Side-chain swaps in a minibinder against a bacterial plasmid stabilization protein

The surface that the binder covered on this bacterial plasmid stabilization protein was mostly helical, with nonpolar side chains bordered by charged ones, and it extended to the N-terminal end of the chain. The binder, a 76-residue miniprotein, met it chiefly through a single helix. All structures and effects on binding described here were computed with a model, and none was measured.

Target sequence: MNFILSDEARDDLIDIQDYIALDSPRQAERVIDDIFTVFDKLAANPMIGHVREDLTSRPVRFFSVHSYLIIYNATSRPLSIVRILSGYRDIAVLLE

Starting binder sequence: EEEEEEEDGIRVIFRPIRSSRGTRILVEAEYRDENGNVRRLEFIAKSRRDATIEKLLLLHEVRKLLEEEERRRRRQ

The two are predicted to dock like this:
Amino acid sequence: MNFILSDEARDDLIDIQDYIALDSPRQAERVIDDIFTVFDKLAANPMIGHVREDLTSRPVRFFSVHSYLIIYNATSRPLSIVRILSGYRDIAVLLE
Amino acid sequence: EEEEEEEDGIRVIFRPIRSSRGTRILVEAEYRDENGNVRRLEFIAKSRRDATIEKLLLLHEVRKLLEEEERRRRRQ
């Protein structure tokens, strides 16, 4: 495996899966698999995400998939996925 | 009690196990590689609900491994 998930990121994924599955379990599985594919892309090219010093001083980068924002540590090996959050709301608070 | 699922020729087994923090779920993917050898990958989930994410992660990893094997065979 070329990435690892924090405990918080696993909880984020469960919440995403549960939310989408209310409407469509197949859609939920597809969205989660799309997110995993982006994790692979980030592991191969960690610098393609964006730094947002206005949101956090933590050494993390941001990359979007669907309506979600992947937050990851670009310098860890294997790549460390920190959070997967909906939009930009409350991100500075959640990363504090 | 164990549960079994199969997707794309990959068997996924969910087995309750005891740990120091209570019951966990062992999630195991079993598949045959292109040489016919049985291979296994495992994750441990906190609960049966969480095991759905571990299953999806295991399936994702198995598909990548099989695709890599196929690419290597085509290059030879």

In the starting complex, binder I53, L56 and L57 lay against a largely nonpolar stretch that included target M1, F3, L13, I14, I32 and F36. At one end of the contact helix, binder R49, D50 and E54 faced the region around target R10, I14, D15 and D18. At the other, binder H60, E61 and K64 faced the region around target D40. Each trial was compared with the parent sequence, meaning the best design up to that point. All swaps were made in the binder.

Trial 1. L56K underperformed the parent sequence by a wide margin in silico. Binder L56 had rested against target E29, I32 and F36, and with lysine there the model could not place the binder reliably. Although target E29 offered a possible charge partner, the swap probably put a charged group against a largely nonpolar surface, where shedding its water would be costly.

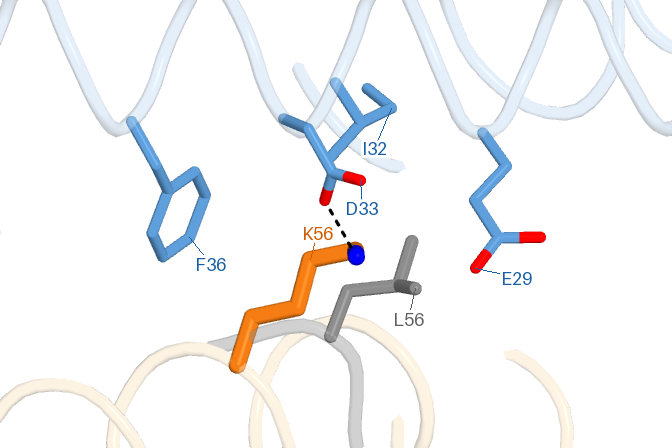
L56K beside target E29, I32, D33 and F36, with the old side chain in gray, the new one in orange and target residues in blue. These views use one predicted model apiece and draw its polar contacts as dashes; some don't hold up in repeat predictions, and the text doesn't count them.

Trial 2. K64N performed on a par with the parent sequence in silico. Binder K64 had lain against target D40 and formed a salt bridge with it, whereas asparagine made a hydrogen bond to the same residue. A neutral hydrogen-bond donor therefore seemed an adequate substitute for the positive charge. The parent sequence kept K64.

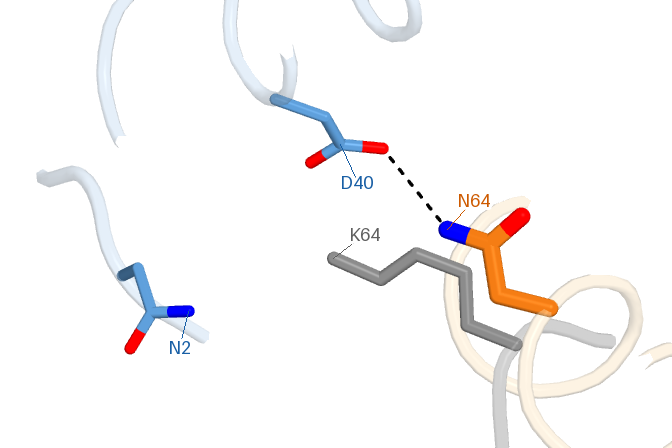
K64N with target N2 and D40.

Trial 3. R49K/E54W outperformed the parent sequence in silico. Binder K49 retained the arginine's contact with target I14 and its salt bridge to D18, but not the bridge to D15. Binder W54 lay against target R10, replacing the salt bridge that the glutamate had made. R10 now paired with binder D50 and also came near the like-charged binder K46. A broad aromatic ring can cover the flat guanidinium group or the aliphatic stem of an arginine, which may have helped, but the contributions of the two swaps could not be separated. Both were carried into the new parent sequence.

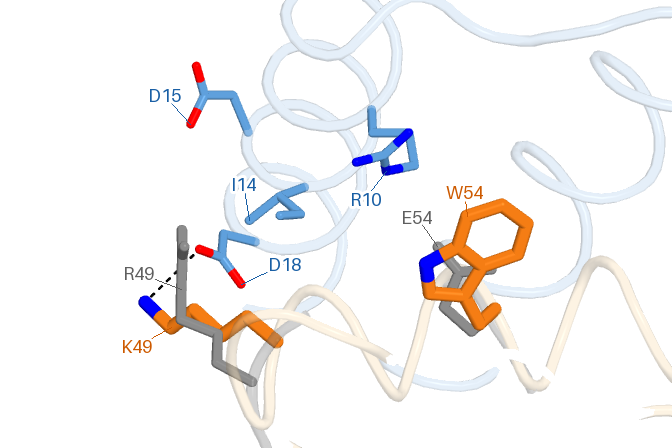
R49K/E54W with target R10, I14, D15 and D18.

Trial 4. H60V markedly underperformed in silico. Binder H60 had hydrogen-bonded to target D33 and D40 while lying against F36 and T37, and the valine variant had no dependable binding position. Valine is shorter and has no polar group, so it presumably could neither satisfy the aspartates nor cover the surface between them as the imidazole ring had.

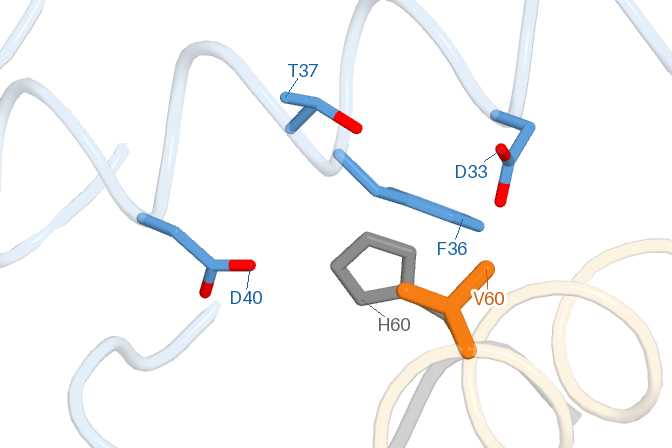
H60V laid onto the pose of the earlier design, with target D33, F36, T37 and D40.

Trial 5. With L56R/H60L, the design underperformed the parent sequence severely in silico, and its placement on the target became uncertain. The arginine brought a charge to the spot where binder L56 had met target I32 and F36. The leucine removed the hydrogen bonding of binder H60 to target D33 and D40. Each change resembled an unfavorable single swap from trial 1 or 4, so either or both could have been responsible.

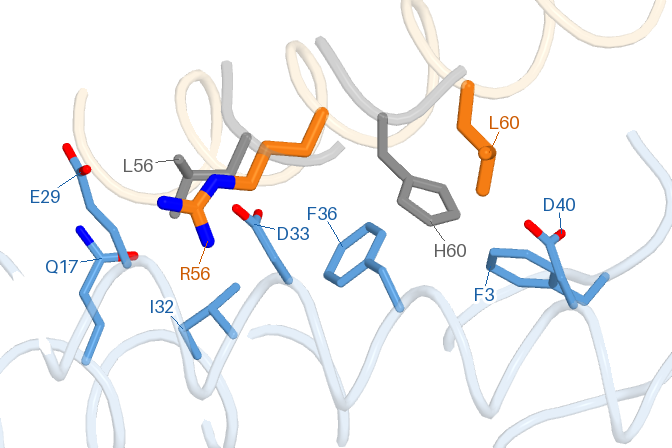
L56R/H60L with nearby target residues, including E29, I32, D33, F36 and D40.

Trial 6. D50N/L56M also underperformed heavily in silico. No trustworthy arrangement of the complex emerged. Asparagine removed the charge that binder D50 had paired with target R10, and methionine put a longer, more flexible chain where the branched L56 had fitted against target E29, I32 and F36. Both swaps were chemically conservative, and the loss could not be assigned to one of them.

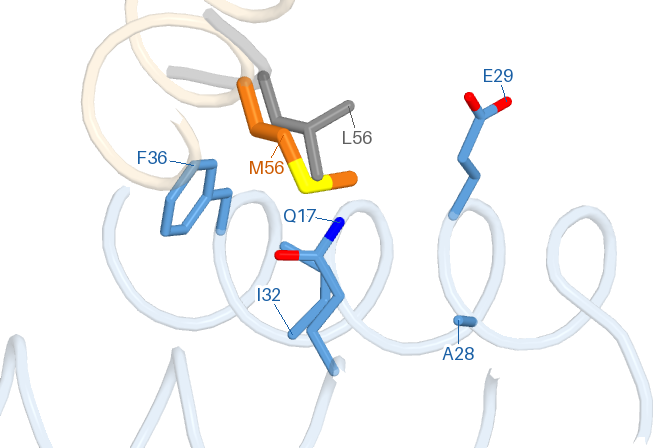
L56M with target Q17, A28, E29, I32 and F36.

Trial 7. For H60R, the outcome in silico was a large underperformance. Yet binder R60 formed salt bridges with target D33 and D40, which the histidine had hydrogen-bonded, stayed against F36 and T37, and added a hydrogen bond to T37. A like-charge approach between binder E7 and target E29 also disappeared. These contacts did not explain the result. One possibility was that the site suited a compact, rigid ring better than a long, flexible cation.

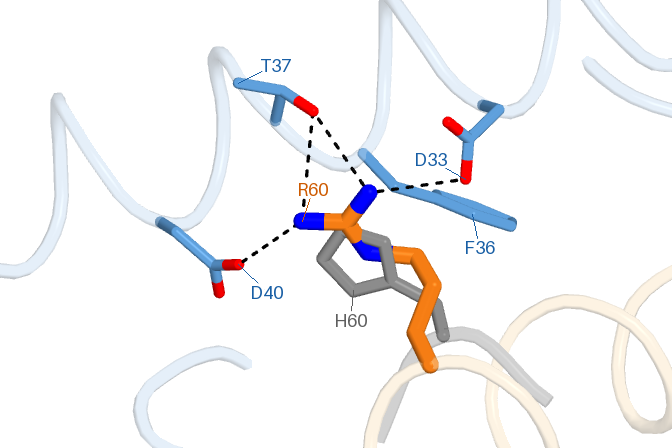
H60R with target D33, F36, T37 and D40.

Trial 8. I53Y substantially underperformed the parent sequence in silico. Binder I53 had sat against target L13 and I14. The tyrosine kept L13, left I14 and reached target L5, R10 and F36. Contacts shifted elsewhere too: binder K49 traded its salt bridge with target D18 for one with D11, binder F43 lost target M1, and binder D8 approached the like-charged target E29. Such widespread changes suggested that the ring was too large for the space and displaced the binder.

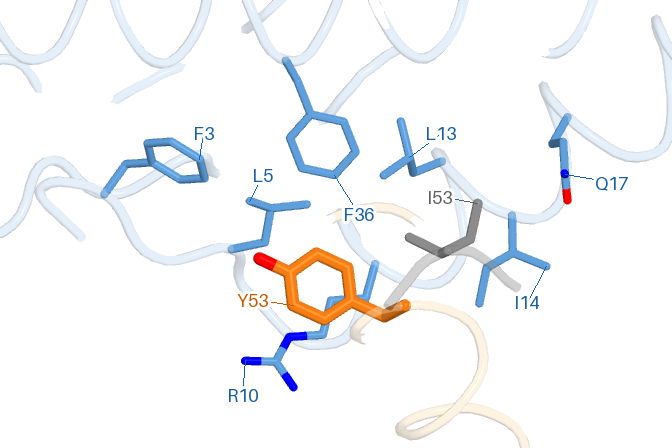
I53Y with surrounding target residues, including L5, R10, L13, I14 and F36.

Trial 9. I53V likewise underperformed by a large margin in silico, leaving the model unsure of where the binder sat. Valine is just one methylene group smaller than isoleucine, but that may have been enough to loosen the fit against target L13 and I14. Together with the tyrosine result, this pointed to a narrow size requirement at binder position 53.

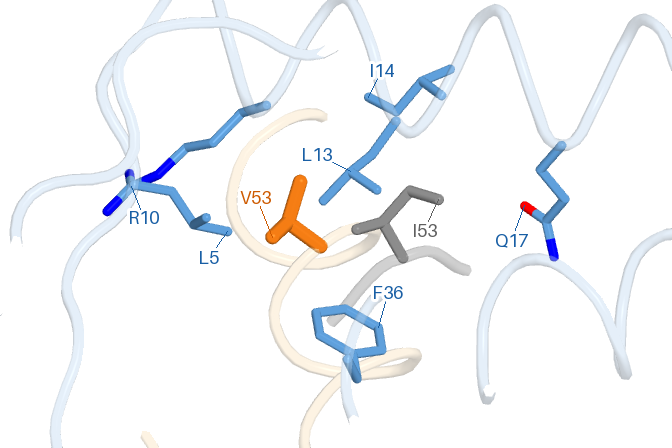
I53V with surrounding target residues, including L13, I14, Q17 and F36.

Trial 10. D50L outperformed the parent sequence in silico. The aspartate's salt bridge to target R10 gave way to close contact of the leucine with both R10 and I14. In addition, binder I53 reached target Q17, binder W54 reached target L5, and binder K46 was no longer near target R10, although binder L56 lost touch with target F36. Leucine plausibly extended the nonpolar interface over I14 and the stem of R10, and it also suits a helix better than aspartate does. The swap was kept, making R49K/D50L/E54W the parent sequence.

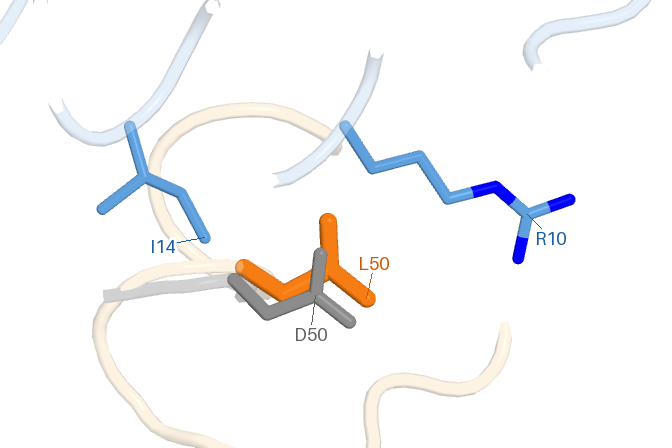
D50L with target R10 and I14.

Trial 11. K49R, which restored the starting residue, underperformed strongly in silico. Like the lysine, binder R49 touched target I14 and formed a salt bridge with D18, though it no longer lay closely against D18. Binder K55 gained a salt bridge with target E29. These modest differences did not account for so large a drop.

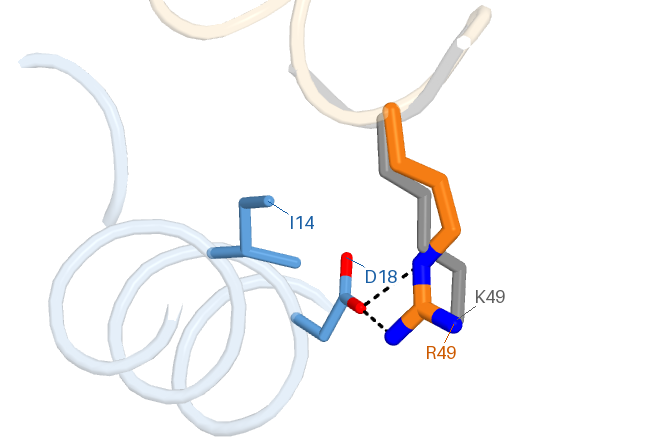
K49R with target I14 and D18.

Trial 12. K64E led to a pronounced underperformance in silico. The salt bridge from binder K64 to target D40 was no longer possible, and the binder could not be positioned with confidence. Since neutral asparagine had been tolerated, the likely cause was repulsion more than loss of the bridge. Glutamate added a negative charge opposite target D40, which already had binder E61 nearby.

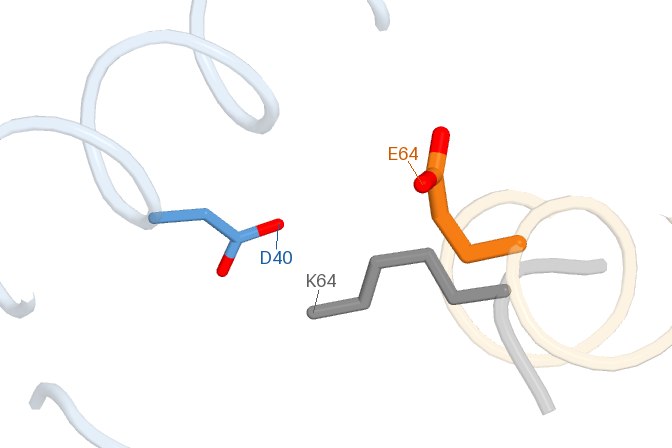
K64E with target D40.

Trial 13. W54Y outperformed the parent sequence in silico. Binder W54 had rested against target L5 and R10, whereas the tyrosine only grazed R10. The improvement thus came with less direct contact and was not explained by it, although a smaller ring may have been easier to accommodate at this edge of the interface. The parent sequence became R49K/D50L/E54Y.

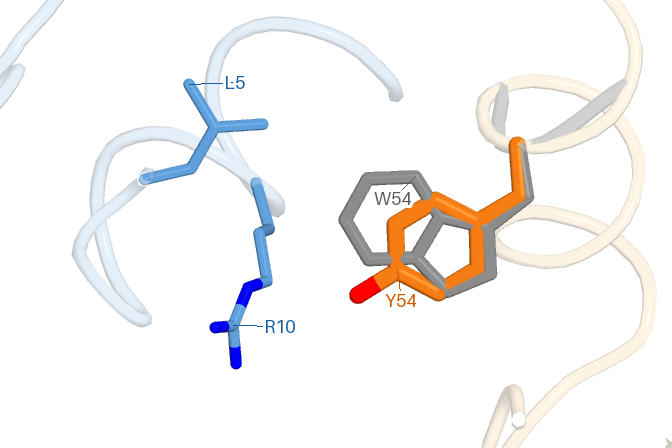
W54Y with target L5 and R10.

Trial 14. K49R, now made alongside binder Y54, roughly matched the parent sequence in silico. The arginine kept the lysine's contact with target I14 and its salt bridge to D18, and added a bridge to D15, with no net benefit. The contrast with trial 11 suggested that the effect of this swap depended on the residue at binder position 54, and that lysine had no general advantage over arginine. K49 was retained.

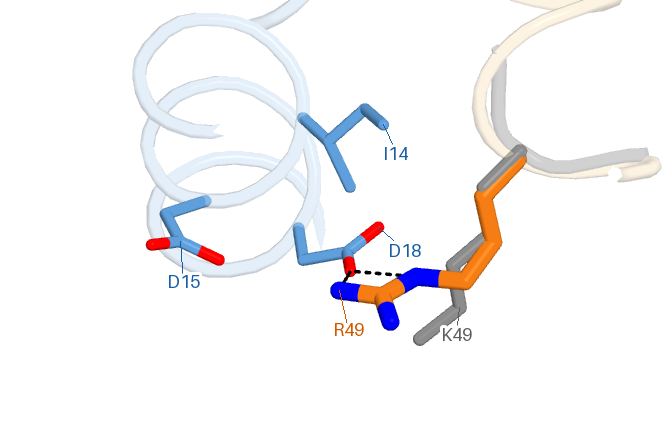
K49R with target I14, D15 and D18.

Trial 15. L50F greatly underperformed in silico. Binder F50 touched target R10 and I14, as the leucine had, and also reached D11. Binder Y54 moved closer to target R10, while binder K49 lost its close fit against target D18. The contacts gave no clear cause, but the rigid ring may have crowded its neighbors or brought a nonpolar surface too near the D11 carboxylate.

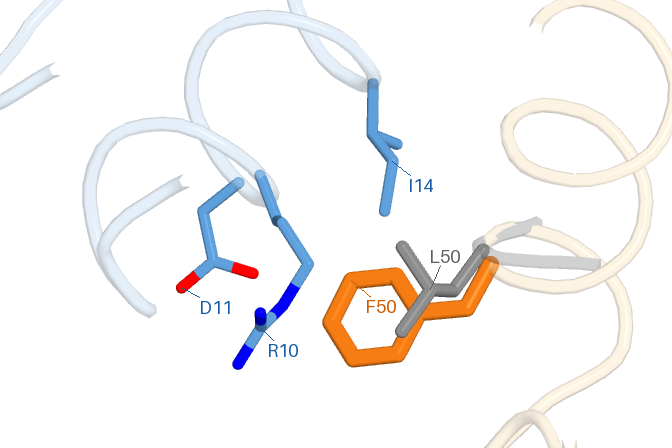
L50F with target R10, D11 and I14.

Trial 16. Y54D underperformed the parent sequence sharply in silico. Binder Y54 had only brushed target R10, yet replacing it left no reliable model of the complex. The negative charge might have been expected to attract R10, as that of the original glutamate had. Aspartate, however, is shorter and less favorable in a helix, so it may have failed to reach the arginine or weakened the contact helix itself.

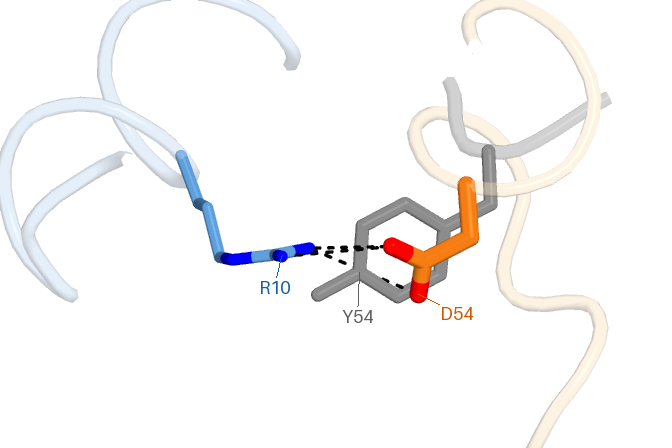
Y54D with target R10.

Trial 17. K64P underperformed in silico. The proline made no consistent contact with the target, in place of the lysine's salt bridge and close fit with target D40. Unlike lysine or asparagine, it had no hydrogen-bond donor to offer that residue. It also lacks a backbone amide hydrogen and may have distorted this part of the binder helix.

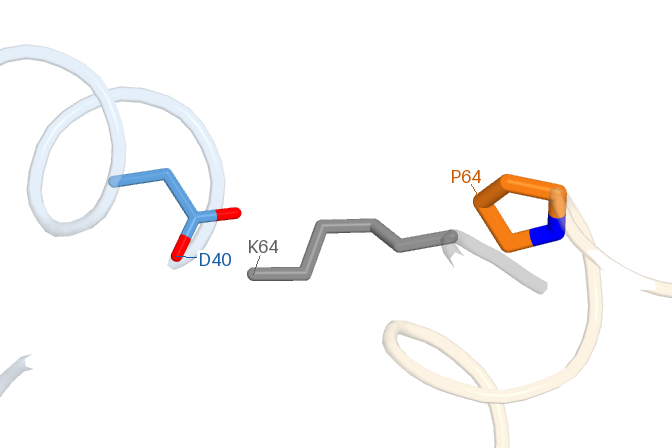
K64P with target D40.

Trial 18. L50M/H60S underperformed considerably in silico, and no convincing bound position was found. Methionine replaced the leucine that had covered target R10 and I14. Serine, although polar, was probably too short to span target D33 and D40 or to lie against F36 as the histidine had. The earlier single swaps at binder position 60 made H60S the likelier cause, but this trial did not isolate it.

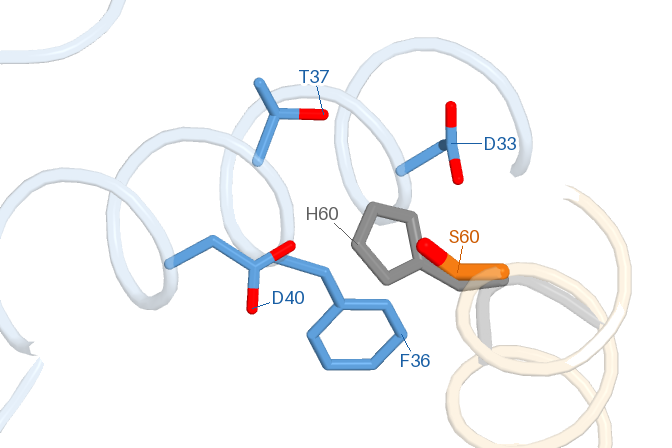
H60S laid onto the pose of the earlier design, with target D33, F36, T37 and D40.

Trial 19. L50E/T52N neither outperformed nor underperformed the parent sequence appreciably in silico. Binder E50 gave up the leucine's contact with target I14, but lay along R10 and formed a salt bridge with it. Binder N52, like the threonine before it, made only glancing contact with target Q17. Binder Y54 closed in on target R10, as did the like-charged binder K46. Glutamate may have compensated for lost nonpolar contact by combining a charge pair with more reach than aspartate, although an offsetting effect of T52N could not be excluded. Neither swap was carried forward.

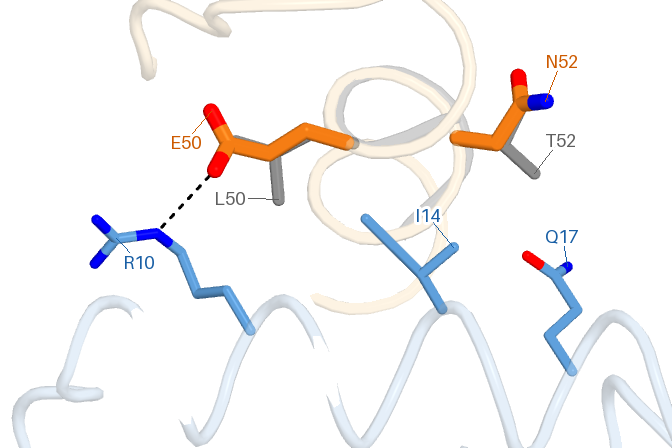
L50E/T52N with target R10, I14 and Q17.

The best design overall was that of trial 13, which carried R49K/D50L/E54Y. It outperformed the starting binder by a wide margin in silico, and its interface was predicted with confidence.

Final binder sequence: EEEEEEEDGIRVIFRPIRSSRGTRILVEAEYRDENGNVRRLEFIAKSRKLATIYKLLLLHEVRKLLEEEERRRRRQ

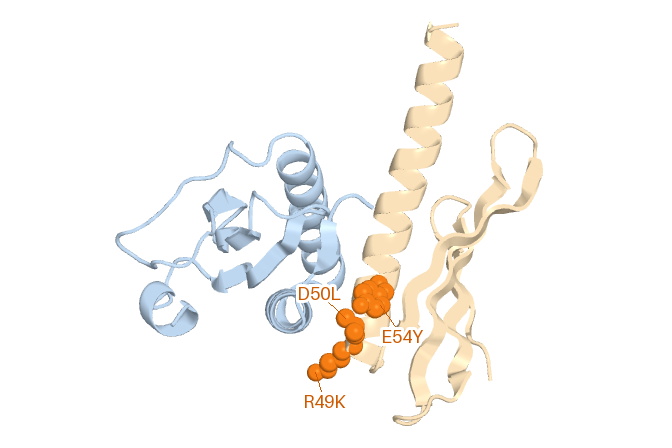
The whole final complex, with the target in pale blue, the binder in pale orange and the side chains that differ from the start as orange spheres.

The predictions favored a helix with a closely fitted aliphatic center: binder I53 against target L13, I14 and Q17, and binder L56 against target E29 and I32. Binder L57, which covered target M1, F3 and F36, completed this center but was never varied. Next to it, histidine was preferred at binder position 60 over every alternative tried, probably because it combined hydrogen bonds to target D33 and D40 with a compact fit against F36 and T37.

At the edges, the predictions allowed more latitude. They favored lysine or asparagine at binder position 64 as a partner for target D40, and lysine at position 49 opposite target I14 and D18, with arginine comparable only in the design carrying Y54. Near target R10, they favored tyrosine at binder position 54 and leucine at position 50, where glutamate did about as well when accompanied by T52N. They disfavored a larger or smaller residue at binder position 53, a positive charge at 56, replacement of H60, phenylalanine at 50, aspartate at 54, and glutamate or proline at 64. Additional salt bridges or broader contact did not by themselves improve predicted binding when the side chain seemed a poorer fit for its site.